# Fitting a nanobody to endoribonuclease L-PSP

How can one binder cover greasy side chains while satisfying the charges beside them? This site on bacterial endoribonuclease L-PSP mixes both across a helix, a strand and neighbouring loops. Burying nonpolar surface is generally favourable, but a charge taken out of water needs a partner.

Target sequence: MSRDQERVQRIHSGGPWETEVGYSRAIRVGDRVLVSGTTAARGDDEPIPADAGQQARMAIETIATALEQAGAQLADVVRVRLFVVDLPVNGEAVLAAHGDTLGAVRPVISTLGVAALVDPRLKVEIEVEAIAGSGDVYEG

Starting nanobody: EVQLVESGGGLVQAGGSLGLSCSASGLIYGSFIMGWYRQAPGKQREFVARIVVNGRTKYADTVKGRFTISRDNAKNTVYLQMNSLKPEDTAVYYCSSDIGPDVEYWGQGTLVTVSS

Structure prediction before any mutation:
């Protein structure tokens, strides 16, 4: 048994960006799962909607998939960082999308205005940290 | 608006050479990774070559030694020099630009026909 099986699990989306830049979609170490900054971009000429709230929802969907591949779920998210282009214009829609999807989980959160993301169509990038199992129901 | 524009396709005899180019416009940054893919009729699109902004290259095994990819970073332009062409190289060649995770752009394609 490889020691890597017990220490680090890497989730990949398989594109040339990952191999040439050297990054992972997500990493799990023990119960900790870190998901890289994620946008509404989905490759293969998939459209990126103009609405920042819809972009946030799409990013959260992709994050949820990455978490599932790492054996976790959105309910396990403990930290969220929102990076928003033109925060005064786009922030309300992004925060509403966060509230609708992760609000009940009540993660720690940072909301930051940024000058630009890698593509001018992108208005929000989201990164999360999860602790697998942290969203499970407890007897109180 | 980001656009990729290919040029240079055409008809060439087997054993001949052809150069393709593709320019990207509308980027906030220069393109980090540019590349070429091709699709023959009835086949899936396949990787041909790519080049990173720092000059590092990768080629499909079927084109190594015959094709050379290069780029002009100041112009956001990628080139594909195709030598010793074979009828099997006949395809529509597509330029690609990868500027972030899952952020990719494609050109409309340029037809290369290699006659025997």
């Amino acid at each position: 048994m490889s020691r890597d099986q017990e220490r680090v699990q890497r989730i990949h989306s398989g594109g040339p960006w990952e191999t040439e830049v050297g990054y992972s979609r997500a990493i799990r170490v023990g119960d900790r799962v870190l998901v890289s900054g994620t946008t509404a971009a989905r490759g293969d000429d998939e459209p990126i909607p103009a609405d920042a709230g819809q972009q946030a929802r799409m990013a959260i969907e992709t994050i949820a998939t990455a978490l599932e591949q790492a054996g976790a779920q959105l309910a396990d998210v403990v930290r969220v960082r929102l990076f928003v282009v033109d925060l005064p214009v786009n922030g309300e829609a992004v925060l509403a999308a966060h509230g609708d999807t992760l609000g009940a989980v009540r993660p720690v959160i940072s909301t930051l205005g940024v000058a630009a993301l890698v593509d001018p169509r992108l208005k929000v990038e989201i990164e999360v940290e999860a602790i697998a199992g942290s969203g499970d129901v407890y007897e109180g | 608006e980001v656009q990729l524009v290919e040029s240079g396709g055409g008809l060439v005899q087997a054993g001949g050479s052809l150069g393709l180019s593709c320019s990207a416009s509308g980027l906030i940054y220069g393109s980090f990774i540019m590349g070429w893919y091709r699709q023959a009729p009835g086949k899936q699109r396949e990787f041909v070559a790519r080049i990173v902004v720092n000059g590092r290259t990768k080629y499909a095994d079927t084109v190594k030694g015959r094709f050379t990819i290069s780029r002009d970073n100041a112009k956001n332009t990628v080139y594909l020099q195709m030598n010793s062409l074979k009828p099997e190289d006949t395809a529509v060649y597509y330029c690609s630009s990868d500027i972030g995770p899952d952020v990719e752009y494609w050109g409309q394609g340029t037809l290369v026909t290699v006659s025997s």

Numbering runs sequentially along each chain, not by an antibody scheme; CDR1, CDR2 and CDR3 are the nanobody's binding loops. All structures and outcomes here are computed, not measured.

## Trial 1: F32P and D98L

Problem: Does binding survive F32P and D98L intact?

Solution: Yes, and it is predicted to improve. In CDR1, Pro32 keeps phenylalanine's contact with target Trp17 but gives up Val21. In CDR3, Asp98 only grazes target Pro16 and Trp17, whereas Leu98 rests against both. Hydrocarbon plausibly suits those rings better than a charge, though either change could be responsible. Both enter the working design.

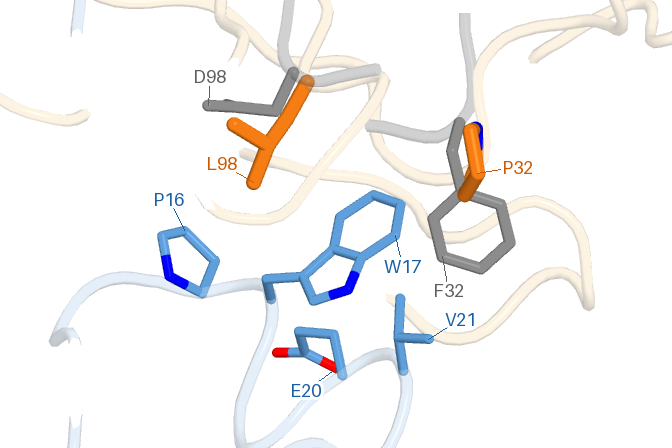
F32P and D98L near target Pro16, Trp17 and Val21, with old side chains gray, new ones orange and target residues blue. These views use one predicted model apiece and draw its polar contacts as dashes; the description keeps to bonds found in a majority of the models.

## Trial 2: V52P, D102Y and E104W

Problem: Are V52P, D102Y and E104W gain-of-affinity changes?

Solution: No, they reduce predicted affinity. In CDR3, Tyr102 replaces a salt bridge to target Arg25 with a hydrogen bond, and Trp104 reaches target Pro16. In CDR2, Pro52 still touches target Glu20, but binder Arg56 loses its salt bridge there. The lost charge pairs may outweigh the added packing. We keep the working design.

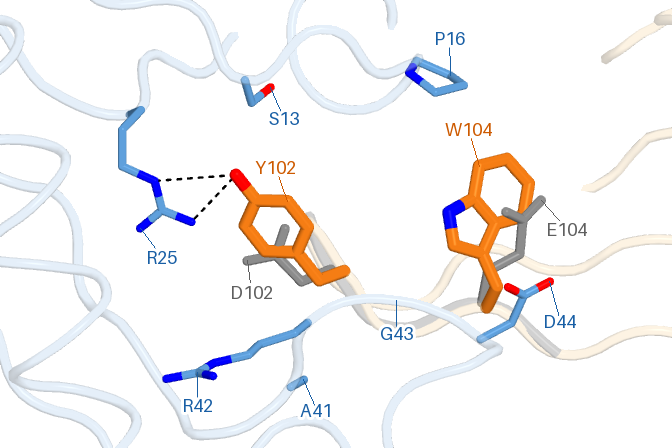
D102Y and E104W with target Pro16, Arg25 and Asp44.

## Trial 3: Y29S and P101M

Problem: Do Y29S and P101M cost us anything in binding?

Solution: Yes, predicted binding falls sharply, so both are dropped. In the working design, Tyr29 of CDR1 covers target Val118, and Pro101 of CDR3 nestles against target Trp17 and Tyr23. The variant cannot be placed reliably, leaving its contacts unknown.

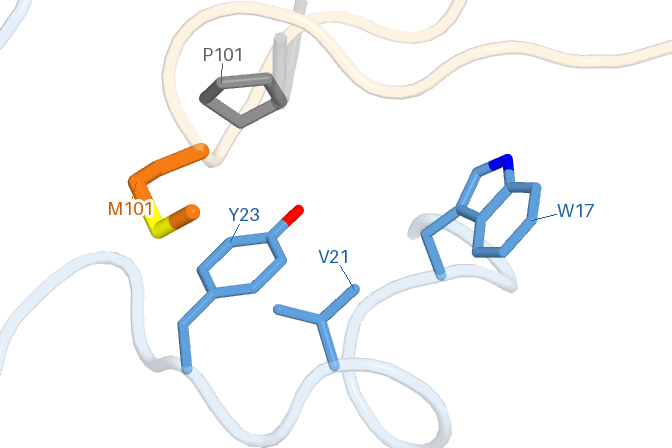
P101M with target Trp17, Val21 and Tyr23.

## Trial 4: D102I and Y105R

Problem: Is this binder improved by D102I and Y105R?

Solution: It appears not; modelled binding worsens. Ile102 touches target Arg42 but loses aspartate's salt bridge to Arg25 and backbone hydrogen bond to Gly43. Further along CDR3, Tyr105 hydrogen-bonds to target Asp119 and Arg121; arginine pairs with the first but brings like charge near the second. Neither change stays.

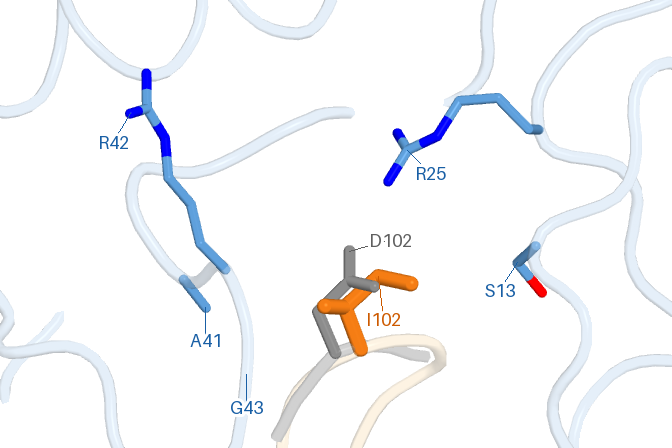
D102I with target Arg25, Arg42 and Gly43.

## Trial 5: I28V, R50F and Y105R

Problem: Following I28V, R50F and Y105R, how does the binder compare with the working design?

Solution: It is predicted to bind comparably. Val28 in CDR1 preserves isoleucine's contacts with target Val118, Asp119 and Pro120. Phe50 in CDR2 still lies against target Pro16 and Glu20, without arginine's salt bridge. Binder Arg105 again meets both attraction and repulsion, while Asp102 and Val103 gain packing. Gains and losses may cancel, and the working design stands.

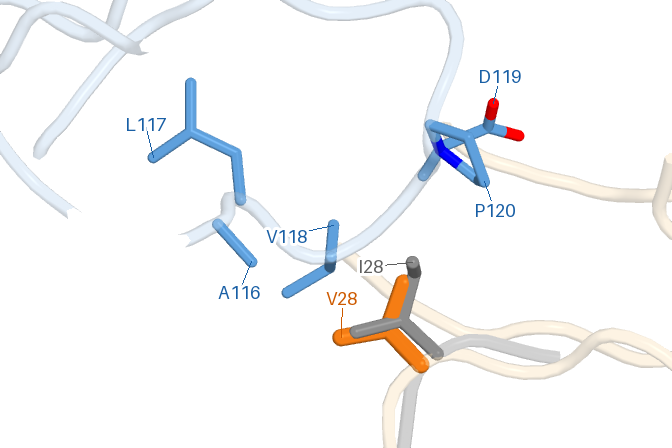
I28V with target Val118, Asp119 and Pro120.

## Trial 6: R56W, P101E and E104D

Problem: Does binding survive R56W, P101E and E104D intact?

Solution: No, it is predicted to weaken greatly, and none is kept. No trustworthy arrangement emerges. Removing binder Arg56's salt bridge to target Glu20 could hurt, as could putting a charge where Pro101 meets aromatic rings. Binder Glu104 has only a glancing contact with target Asp44 to lose.

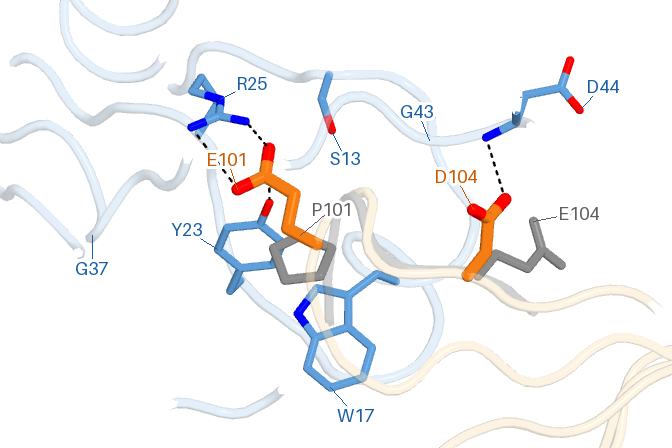
P101E and E104D with target Trp17, Tyr23 and Asp44.

## Trial 7: G100I and P101F

Problem: Do G100I and P101F raise affinity?

Solution: No, expected affinity drops steeply, and both are discarded. Binder Gly100 skims target Trp17 and Val118, next to Pro101. This stretch of CDR3 may lack room for bulk, or depend on the backbone shapes that glycine and proline allow, but the variant's structure is too uncertain to tell.

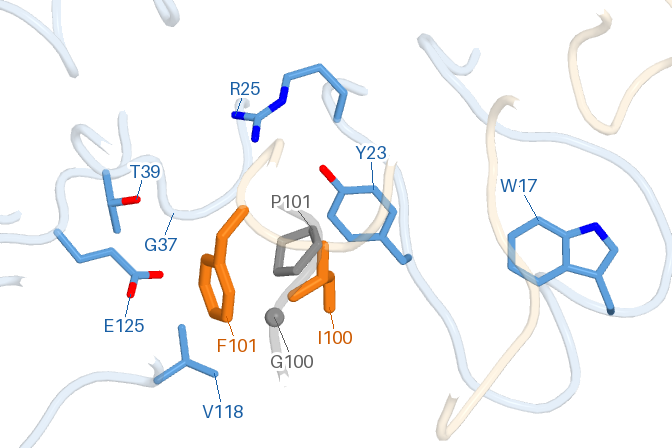
G100I and P101F with target Trp17, Tyr23 and Val118.

## Trial 8: P101A and D102G

Problem: Is there a binding cost to P101A and D102G?

Solution: Yes, a large predicted one, so the working design stays. Again there is no dependable complex. Alanine lacks the ring that meets target Trp17 and Tyr23, and glycine cannot form a salt bridge with target Arg25. Both replacements are smaller, so crowding is an unlikely explanation here.

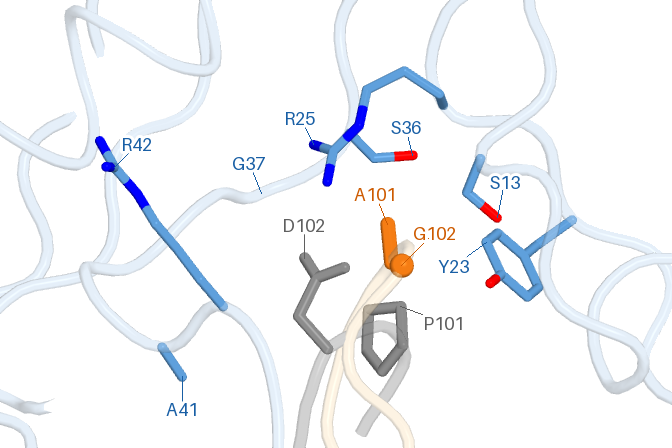
P101A and D102G with target Tyr23, Arg25 and Ala41.

## Trial 9: I33S, R56T and E104D

Problem: Is this binder improved by I33S, R56T and E104D?

Solution: It appears not; computed binding is far worse. Ile33 in CDR1 spans target Pro16, Trp17, Glu20 and Val21, whereas serine only hydrogen-bonds to Glu20. Thr56 loses arginine's hold on that glutamate, and Asp104 sits near the target's like-charged Asp44 and Asp45. Each could contribute, and none is carried forward.

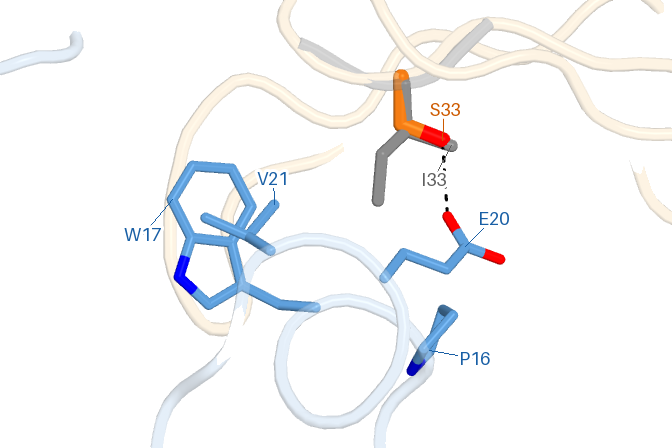
I33S with target Pro16, Trp17, Glu20 and Val21.

## Trial 10: I28L, R56T and P101K

Problem: After I28L, R56T and P101K, how does binding compare with the working design's?

Solution: It is predicted to be much weaker, so we set them aside. With no credible placement, we cannot tell whether Leu28 keeps isoleucine's contacts around target Val118. Every variant replacing binder Pro101 has fared this way, which implicates the proline, although it never changes alone.

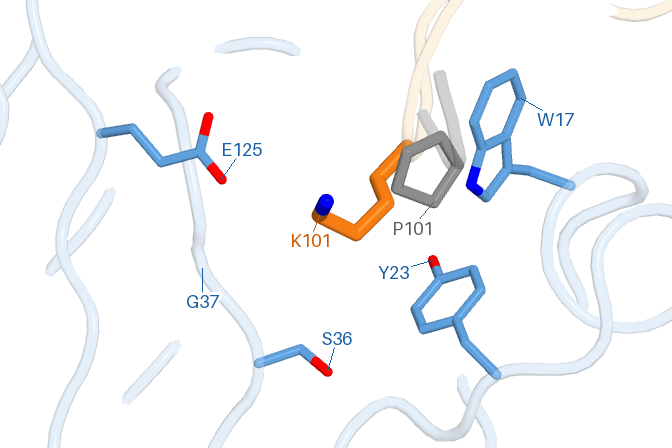
P101K with target Trp17, Tyr23 and Glu125.

## Trial 11: Y29H and R50Y

Problem: Does binding come through Y29H and R50Y intact?

Solution: No, it weakens in the prediction. His29 still touches target Val118, though with a smaller, more polar ring. Tyr50 keeps contact with target Pro16 and Glu20, exchanging the salt bridge for a hydrogen bond, while binder Arg56 loses its bond to Glu20's backbone. Either change could be at fault; neither is retained.

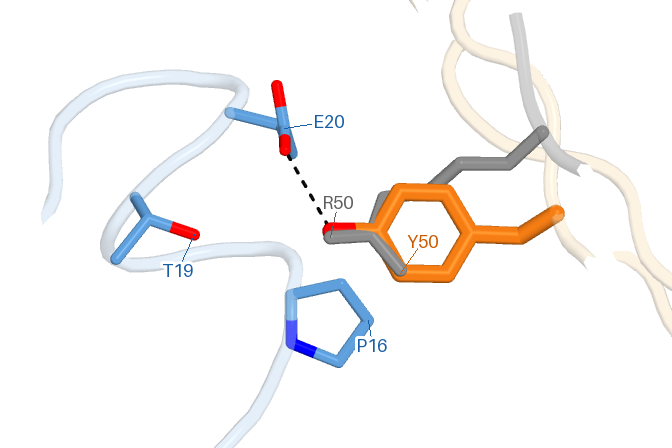
R50Y with target Pro16, Thr19 and Glu20.

## Trial 12: P32I and L98D

Problem: Are P32I and L98D gain-of-affinity changes?

Solution: No, modelled affinity declines. Ile32 touches target Trp17 as proline does, but the restored Asp98 hardly reaches target Pro16 and Trp17. This supports a role for leucine's packing without excluding one for proline's stiffness. The working design keeps Pro32 and Leu98.

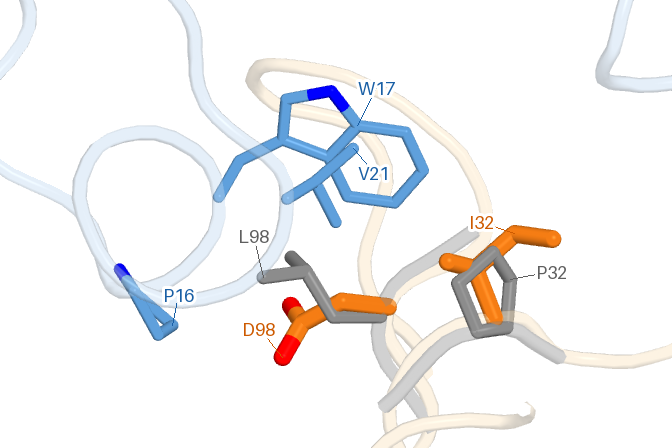
P32I and L98D with target Pro16, Trp17 and Val21.

## Trial 13: R50Y, I99V and Y105N

Problem: Do R50Y, I99V and Y105N cost us anything in binding?

Solution: No, they bring a large predicted gain. Tyr50 again trades the salt bridge to target Glu20 for a hydrogen bond. In CDR3, Val99 leans on target Val118 where isoleucine meets Asp119, and Asn105 keeps tyrosine's hydrogen bonds to target Asp119 and Arg121 with less bulk. The binder's framework Arg45 gains a salt bridge to target Asp45, while its Trp106 loses a hydrogen bond to target Asp44.

Smaller side chains may let CDR3 settle better, but no single change can take the credit. All three join the working design.

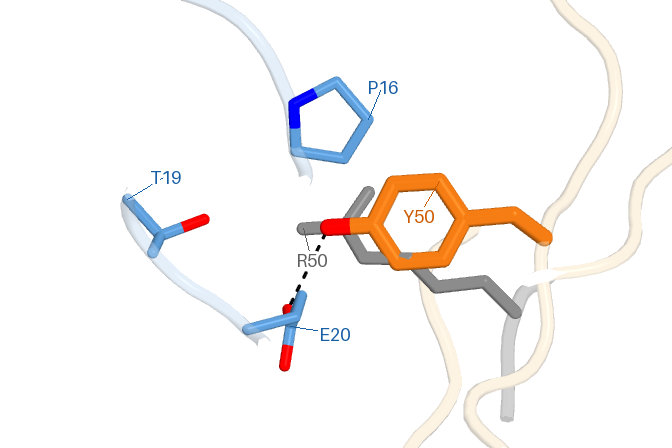
R50Y beside target Pro16, Thr19 and Glu20.

## Trial 14: P32V and R56I

Problem: Is this binder improved by P32V and R56I?

Solution: It appears not; predicted binding worsens drastically, and both are rejected. The variant's position on the target is unresolved. Isoleucine cannot reproduce Arg56's salt bridge to target Glu20, and valine may alter CDR1 where Pro32 meets target Trp17.

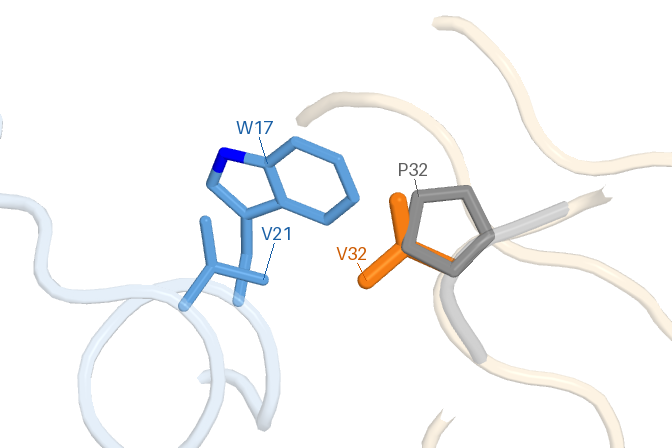
P32V with target Trp17 and Val21, the variant overlaid on the working design's pose.

## Trial 15: Y29D and Y50R

Problem: Following Y29D and Y50R, how does the binder compare with the working design?

Solution: It is expected to bind worse. Asp29 loses tyrosine's contact with target Val118 and finds no stable substitute. Arg50 regains its salt bridge to target Glu20, and binder Arg56 its bond to that residue's backbone. Uncovering Val118 is a plausible cause, though losing Tyr50 may also matter. Neither change is adopted.

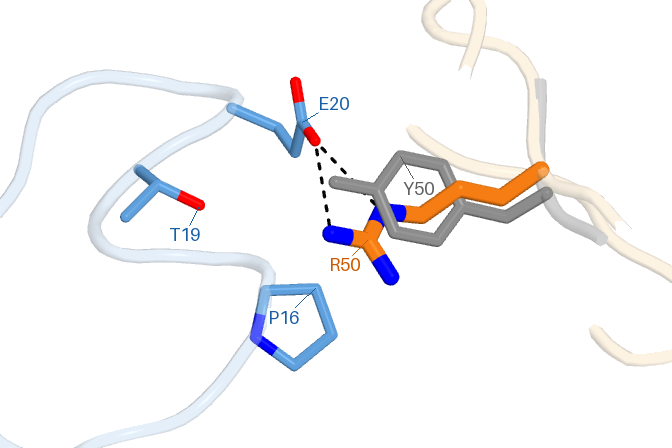
Y50R with target Pro16, Thr19 and Glu20.

## What this target wants

The best design comes from trial 13. It carries F32P, R50Y, D98L, I99V and Y105N, and is predicted to bind far better than the start, with a confidently modelled interface.

Final sequence: EVQLVESGGGLVQAGGSLGLSCSASGLIYGSPIMGWYRQAPGKQREFVAYIVVNGRTKYADTVKGRFTISRDNAKNTVYLQMNSLKPEDTAVYYCSSLVGPDVENWGQGTLVTVSS

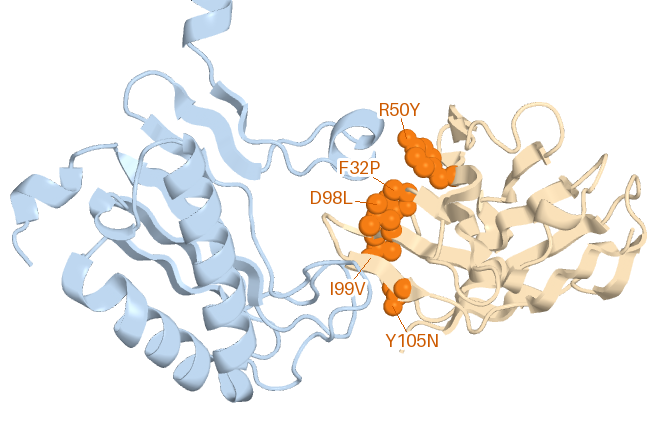
The whole final complex, with the target pale blue, the binder pale orange and side chains that differ from the start as orange spheres.

The predictions favor nonpolar cover for target Pro16 and Trp17, supplied by binder Pro32, Ile33 and Leu98, with Pro101 against target Trp17 and Tyr23. Around target Val118, they favor aliphatic side chains at binder positions 28, 99 and 103, and tyrosine at 29.

Nearby charges call for polar partners: binder Arg56 and Tyr50 for target Glu20, binder Asp102 for target Arg25, binder Arg45 for target Asp45, and a neutral hydrogen-bonding residue such as Asn105 for the target's oppositely charged Asp119 and Arg121.

Because the changes come in groups, these preferences are inferences. The predictions argue most consistently against replacing binder Pro101 or Arg56, and also against removing the acid at 102 or putting small polar side chains at 29, 33 or 98.